Scientist: The target is a MmcQ/YjbR family DNA-binding protein from Micrococcales.

Target sequence: MATLDDVRRVLADLPGVTEIENGWGALCWRTKAGQIAWVRAANQSDLDQLAELGQAWPDGTVIAVRVASLDERAALIDEDPDVFFTIPHFRSWPSALLVLDRIDPERLEEVLLDGWILRVPKRVSKAWLSEHGFDE

Starting minibinder sequence: MSEKEIEELMEEIVEELEKRPELAEKFLERMKAYLEAMPPSPKREAAMDVFERLLDRLEDVGIDVEKVVKRYMEFLRREERQRQQ

The predicted pose of the binder on its target:
């Protein structure tokens, strides 16, 4: 089961990544190109919109992550619906939510690295992945 | 405006502000001021939802929205206090 320390462990040494508080005051990992992952608490609008769909915000620590596409988000949810979900707030925006308490650290690493790849130039990610044995 | 049209408009706004991020604060402050001037209503609540979605998306692509968010949260706190008096 993963924790915020696992997120920090994966992202802290990746090129271009900084750990900050974002504009809403949430713990966030980002590059100059944008956010990779951030702690996401439900606001009242999220709760109201989920309730209209007969759904509730899950217990545990939730983070949002940048994904490649809406198809990718749907695939994550289909594979692990207890871990991954989305909310009306995101609509067509390619971010997914996940419950840290329910994800394997190895799967979390894969998701976070995929998000980081989207937030750096391709030359940077290719160099790092090759150097660290993640050939694609 | 339909939800589809709103989503398309937001995508256009994000694209334009990515090209000229220095305009973001002024644009967002004008939107916020318009919302604050509206009387409380379901229409204002819907507009506030769209504005909050836009703020998140701009932050998500690296545009600095911190000052606007802070001032917007002050507005939300004032509205909550007035409802509770």
């Amino acid at each position: 089961m993963a924790t915020l320390d696992d997120v920090r462990r994966v992202l802290a040494d990746l090129p271009g990544v900084t750990e900050i508080e974002n504009g809403w005051g949430a713990l966030c990992w980002r590059t100059k190109a944008g956010q990779i992952a951030w702690v996401r608490a439900a606001n009242q609008s999220d709760l109201d919109q989920l309730a209209e769909l007969g759904q509730a915000w899950p217990d545990g620590t939730v983070i949002a992550v940048r994904v490649a596409s809406l198809d990718e988000r749907a695939a994550l949810i289909d594979e692990d619906p207890d871990v991954f979900f989305t909310i009306p707030h995101f609509r067509s925006w390619p971010s997914a939510l996940l419950v840290l308490d329910r994800i394997d650290p190895e799967r979390l690493e894969e998701v976070l690295l995929d998000g980081w790849i989207l937030r750096v130039p391709k030359r940077v990610s290719k160099a790092w992945l090759s150097e660290h044995g993640f050939d694609e | 405006m339909s939800e589809k049209e709103i989503e398309e408009l937001m995508e256009e706004i994000v694209e334009e502000l990515e090209k000229r991020p220095e305009l973001a604060e002024k644009f967002l402050e004008r939107m916020k001021a318009y919302l604050e001037a509206m009387p409380p209503s379901p229409k204002r609540e819907a507009a506030m939802d769209v504005f909050e979605r836009l703020l998140d998306r701009l932050e998500d692509v690296g545009i600095d929205v911190e000052k606007v968010v802070k001032r917007y949260m002050e507005f939300l706190r004032r509205e909550e206090r007035q409802r509770q008096q």

Colleague: All structures and binding outcomes here are computational predictions, and none has been measured.

Scientist: The first candidate is D60T. The binder's D60, on helix 3, forms a salt bridge with target R119, hydrogen bonds to Q35 and W93, and rests against W38 and W93. What happens?

Colleague: The mutation is predicted to be severely damaging, and the binder cannot be placed on the target reliably. Threonine lacks the negative charge that pairs with R119, which may be the reason. The starting design remains the baseline.

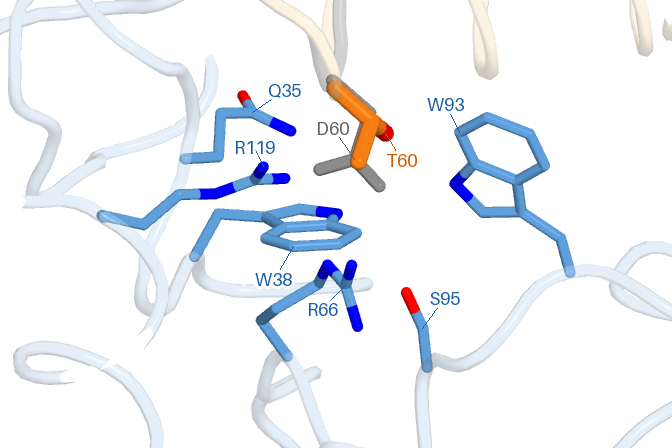
D60T overlaid on the baseline pose, with the old side chain gray, the new one orange, and target residues including Q35, W93 and R119 blue. Throughout, dashed lines are the polar contacts of just the one model drawn; the text goes by what most predictions agree on, which may be fewer bonds.

Scientist: What about E66K on helix 4, where the glutamate lies against target G23?

Colleague: This candidate is expected to be a stronger binder and becomes the baseline. Lysine still touches G23. Elsewhere, binder D49 gains a hydrogen bond to target H89, and the backbones of binder E59 and D60 bond to target R30, while some other contacts disappear. The charge reversal may help the binder settle differently, but its local contact doesn't explain the gain.

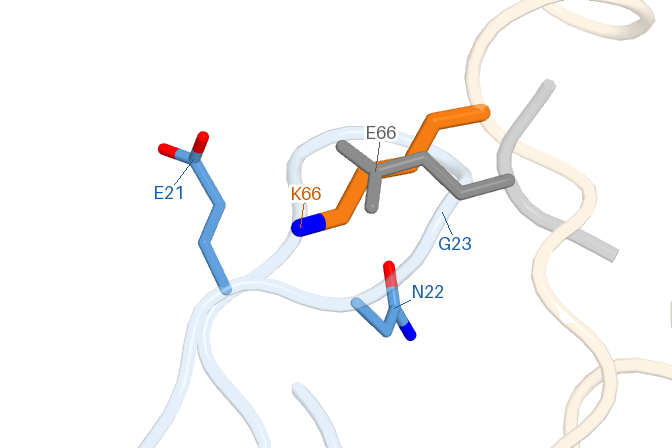
E66K beside target E21, N22 and G23.

Scientist: And R53Y? This helix 3 arginine leans on target H89 and sits close to the positive charge of target R91.

Colleague: It is predicted to be advantageous and joins E66K in the baseline. Tyrosine nestles against target H89, R91 and W93. It probably helps by removing the repulsion between arginines while offering a flat ring for those side chains to rest against.

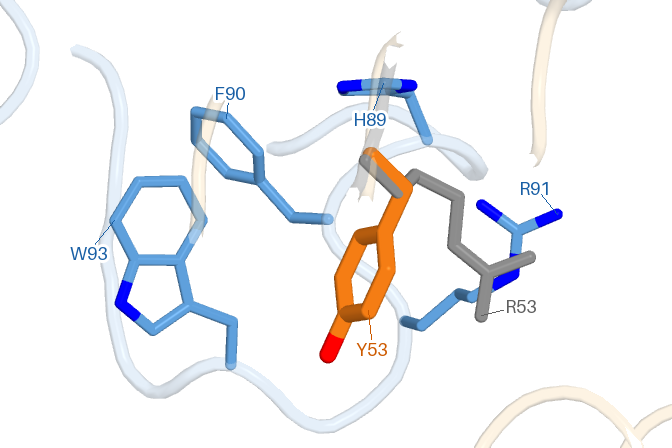
R53Y among target H89, F90, R91 and W93.

Scientist: R83D changes a residue near the end of helix 4 that has no lasting contact with the target. How does it fare?

Colleague: A much weaker binder is expected, so R83 stays. Aspartate makes no lasting contact either, though binder D60 loses hydrogen bonds to target R30 and Q35. A negative charge near a helix's C-terminus can destabilize it, but the contacts offer no direct explanation.

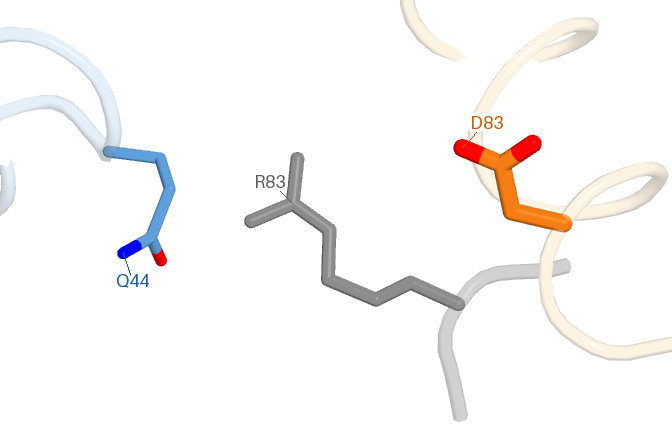
R83D with target Q44.

Scientist: On helix 1, binder E7 touches target R91 and S92, hydrogen bonding to the serine's backbone and side chain. What does E7H do?

Colleague: It is predicted to be highly damaging. Histidine lies against target H89 and S92 without those hydrogen bonds, and binder D49 and Y53 lose their hold on target R91. Glutamate seems to secure S92 in a way that supports the neighboring contacts.

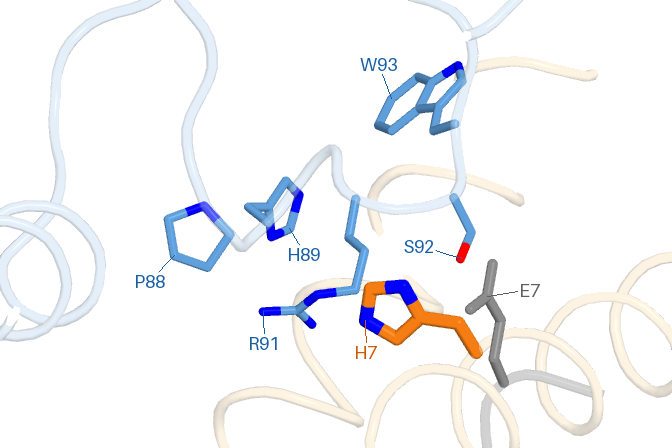
E7H near target H89, R91 and S92.

Scientist: How about V50F on helix 3, where valine only grazes target R91?

Colleague: That mutation is predicted to be tolerated, with essentially no change, and the baseline keeps valine. Phenylalanine makes fuller contact with R91, but covering more of that arginine apparently adds little.

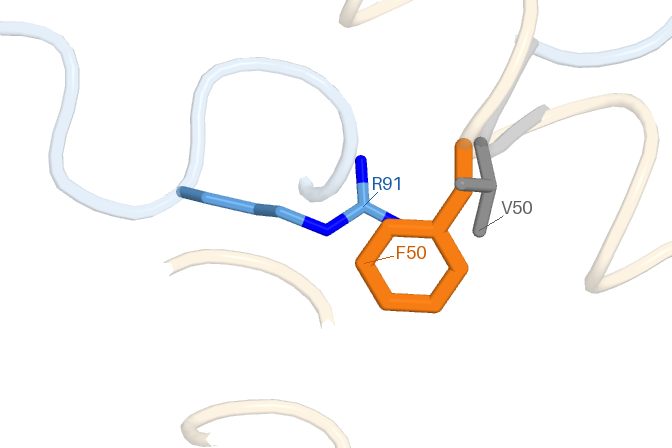
V50F beside target R91.

Scientist: Next is D60Y. In this baseline, the aspartate pairs with target R119, touches W93, and makes backbone-mediated hydrogen bonds with R30 and Q35.

Colleague: The candidate is expected to be a far weaker binder. Tyrosine reaches target W38, R66, W93, P94 and S95, hydrogen bonding to R66 and the P94 backbone. However, the salt bridge is gone, the binder shifts, and its D49 loses hydrogen bonds to target Q49 and H89. The new contacts seem unable to repay those losses.

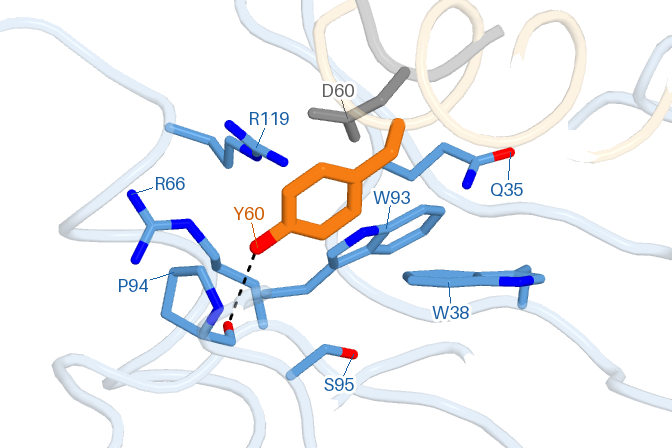
D60Y among target W38, R66, W93, P94 and R119.

Scientist: And D60P, replacing the same partner of target R119 with proline?

Colleague: Proline is predicted to be severely damaging, and no dependable bound arrangement emerges. It removes the charge and also the backbone amide hydrogen, so local distortion could compound the missing salt bridge.

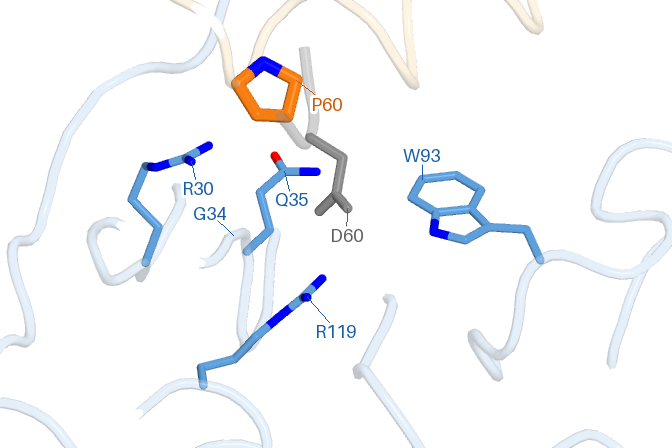
D60P overlaid on the baseline pose near target R30, Q35, W93 and R119.

Scientist: Binder D49, on helix 3, hydrogen bonds to target Q49 and H89 and forms a salt bridge with R91. What comes of D49W?

Colleague: This is expected to be a much weaker binder. Tryptophan only brushes target S45, Q49 and H89, and binder Y53 loses its packing against target R91 and W93. A bulky, uncharged ring probably cannot stand in for a carboxylate in this polar patch.

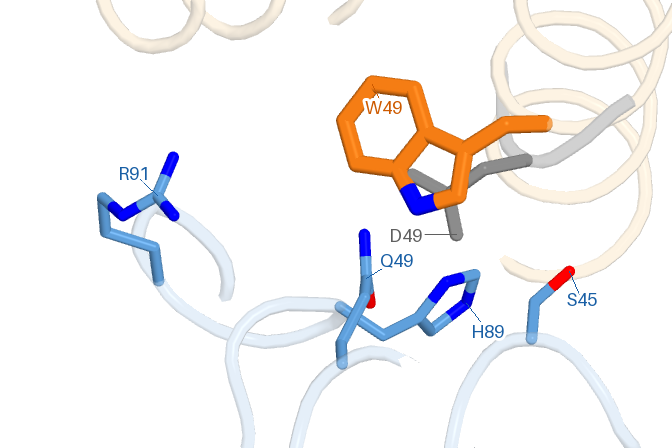
D49W near target S45, Q49, H89 and R91.

Scientist: What about D49E, at that same contact with target Q49, H89 and R91?

Colleague: It is predicted to be damaging, so aspartate stays. Glutamate keeps the hydrogen bond to H89 but loses Q49 and R91. Since the charge is unchanged, the likely problem is reach: an extra methylene puts the carboxylate in a different place.

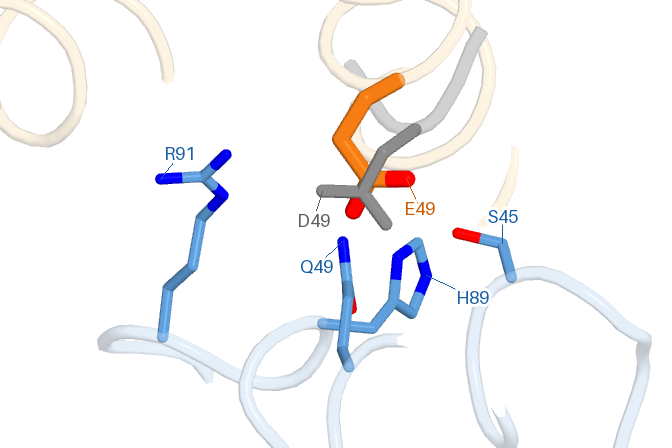
D49E near target S45, Q49, H89 and R91.

Scientist: D60F puts phenylalanine where aspartate meets target R30, Q35, W93 and R119. What is the prediction?

Colleague: A weaker binder is expected, though the drop is smaller than with tyrosine. The ring lies against target W38, R66, W93, P94 and S95, and the binder shifts again. Its backbone bonds to target R119, but there is no salt bridge. Aromatic packing seems to compensate only partly for aspartate.

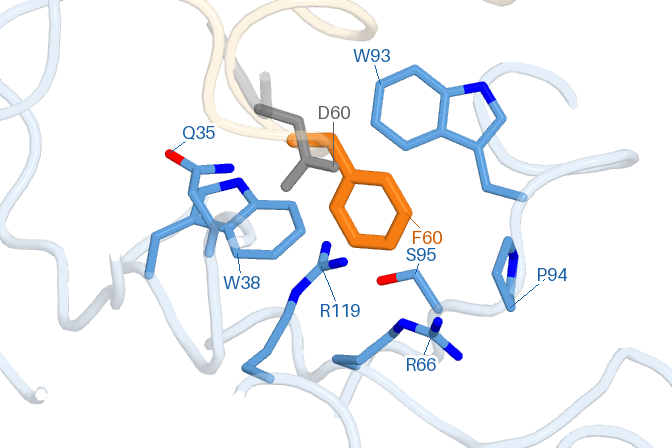
D60F among target W38, R66, W93, P94 and R119.

Scientist: Now Y53I/K66Y. Binder Y53 rests against target H89, R91 and W93, while binder K66 just skims target G23.

Colleague: Together they are predicted to be strongly damaging. Isoleucine retains only H89, the new tyrosine touches target N22 and G23, and binder D49 loses its links to target H89 and R91. Losing the ring at 53 is a plausible cause, but this candidate cannot separate the mutations.

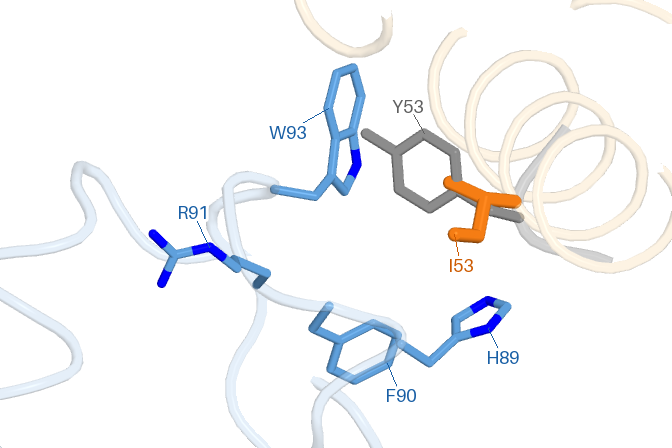
Y53I, from Y53I/K66Y, with target H89, R91 and W93.

Scientist: What about E45D/L76R, on helices 3 and 4? Neither original residue touches the target consistently.

Colleague: The pair is predicted to be advantageous, and both join E66K/R53Y in the baseline. Binder D45 still has no regular partner, while R76 reaches target N43. The long, polar arginine may usefully extend the interface, although neither mutation can be credited alone.

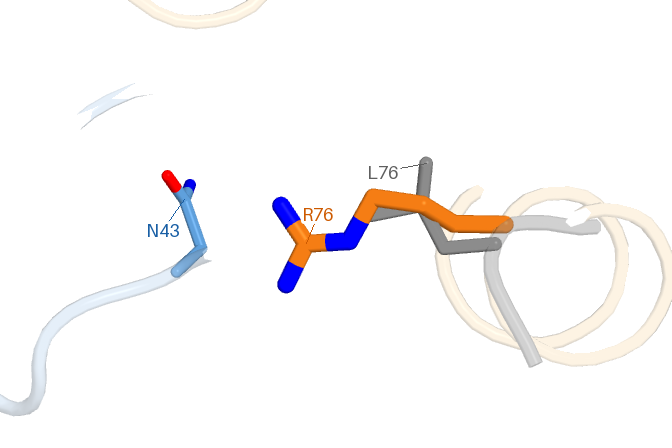
L76R, from E45D/L76R, beside target N43.

Scientist: And E3N/Y53I? Binder E3, on helix 1, forms a salt bridge with target R91, and Y53 now lies against target R91 and W93.

Colleague: This candidate is expected to be a much weaker binder. Asparagine hardly reaches R91, and isoleucine touches target H89 and R91 but not W93. Binder D49 also loses its salt bridge to R91, although E7 gains one. Both candidates containing Y53I give up that residue's contact with W93, which suggests the ring matters without isolating its effect.

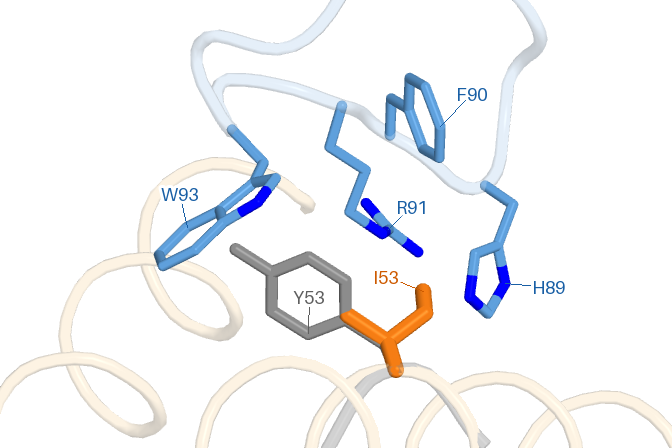
Y53I, from E3N/Y53I, with target H89, R91 and W93.

Scientist: How does D49E fare on this baseline, where the aspartate still engages target Q49, H89 and R91?

Colleague: Here it is predicted to be highly damaging. Glutamate hydrogen bonds to target S45 in place of those partners, and binder E52 loses its bond to target N43. A loss in both backgrounds supports the idea that side-chain length matters here.

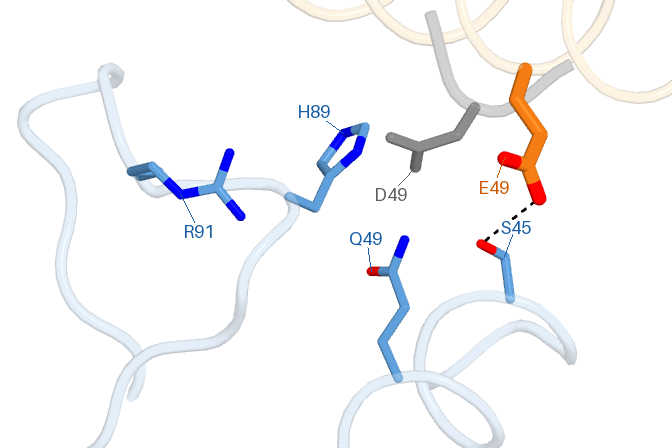
D49E in the baseline carrying E45D/L76R, near target S45, Q49, H89 and R91.

Scientist: What happens with E3W, at the glutamate paired with target R91?

Colleague: A far weaker binder is expected. Tryptophan lies against R91 but cannot form the salt bridge, and binder D49 loses its bonds to target H89 and R91. Binder E7 picks up a salt bridge to that arginine, apparently too little to replace the original arrangement of acids.

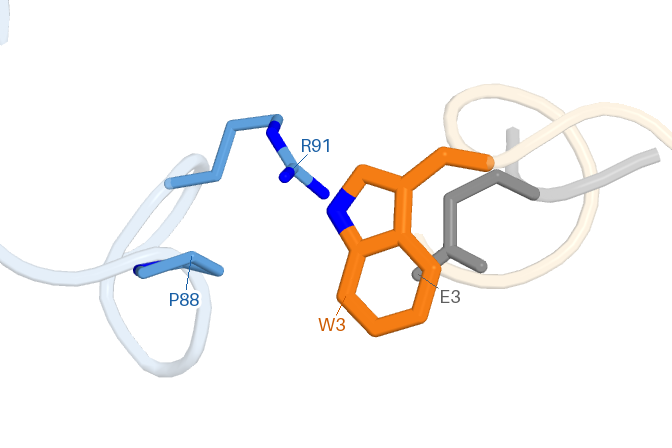
E3W beside target P88 and R91.

Scientist: And D60S, where aspartate contacts target R30, Q35, W93 and R119?

Colleague: Serine is predicted to be severely damaging, leaving the binder's placement uncertain. Being small and polar is apparently insufficient. As with threonine, the missing negative charge opposite R119 is a likely cause.

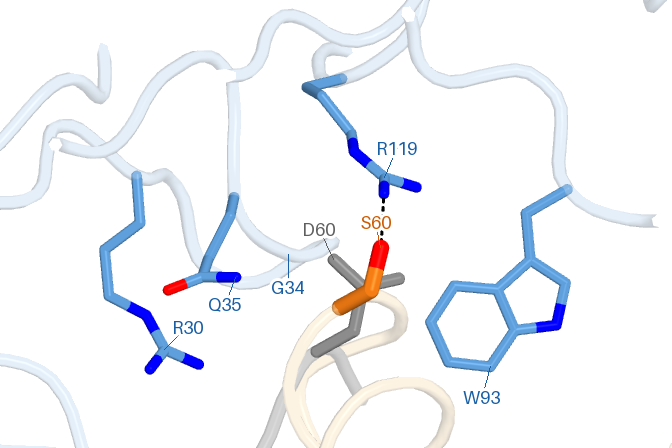
D60S overlaid on the baseline pose near target R30, Q35, W93 and R119.

Scientist: What about D49Y, replacing the aspartate bonded to target Q49, H89 and R91?

Colleague: It is expected to be a much weaker binder. Tyrosine makes only glancing contact with target S45, Q49 and H89. The binder shifts, and its E7 loses the hydrogen bonds to target S92. Like tryptophan, tyrosine probably fits poorly where a short acid links polar neighbors.

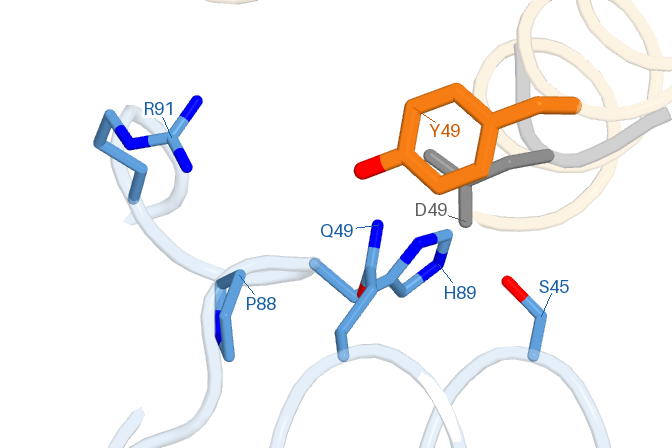
D49Y near target S45, Q49, H89 and R91.

Scientist: Which design comes out best overall?

Colleague: The one carrying E45D/R53Y/E66K/L76R, which is expected to be a much stronger binder than the start and has a confidently modelled interface.

Final sequence: MSEKEIEELMEEIVEELEKRPELAEKFLERMKAYLEAMPPSPKRDAAMDVFEYLLDRLEDVGIDVKKVVKRYMEFRRREERQRQQ

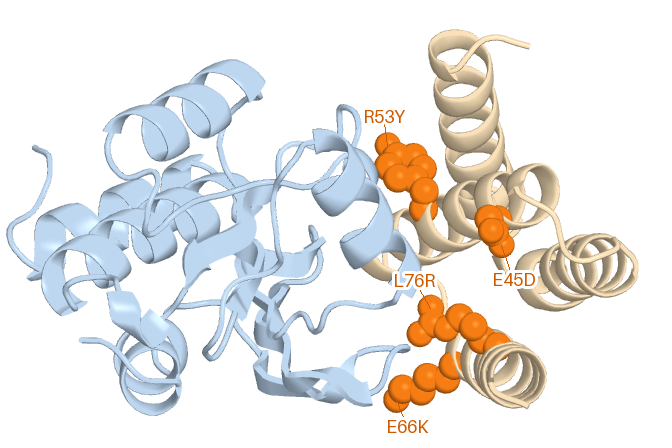
The final complex, with the target pale blue, the binder pale orange, and the side chains of E45D/R53Y/E66K/L76R as orange spheres.

Scientist: So what does this target want from a binder?

Colleague: The predictions favor precisely placed acids. On helix 3, binder D60 pairs with target R119, and binder D49 links target Q49, H89 and R91. On helix 1, they favor glutamates at 3 and 7, facing target R91 and S92. At binder position 53 they prefer tyrosine to arginine, putting a neutral ring against target R91 and W93.

They also favor lysine over glutamate at 66, and D45 together with R76. Binder L55, V69 and M73 provide a hydrophobic surface for target W24, and binder D56 hydrogen bonds to target W24 and H89, though no candidate tests those positions.

The predictions argue against uncharged replacements at 60, a longer acid or a large ring at 49, tryptophan at 3, histidine at 7 and aspartate at 83. Extra bulk at 50 brings no predicted benefit, and added packing is disfavored wherever it costs a well-placed salt bridge.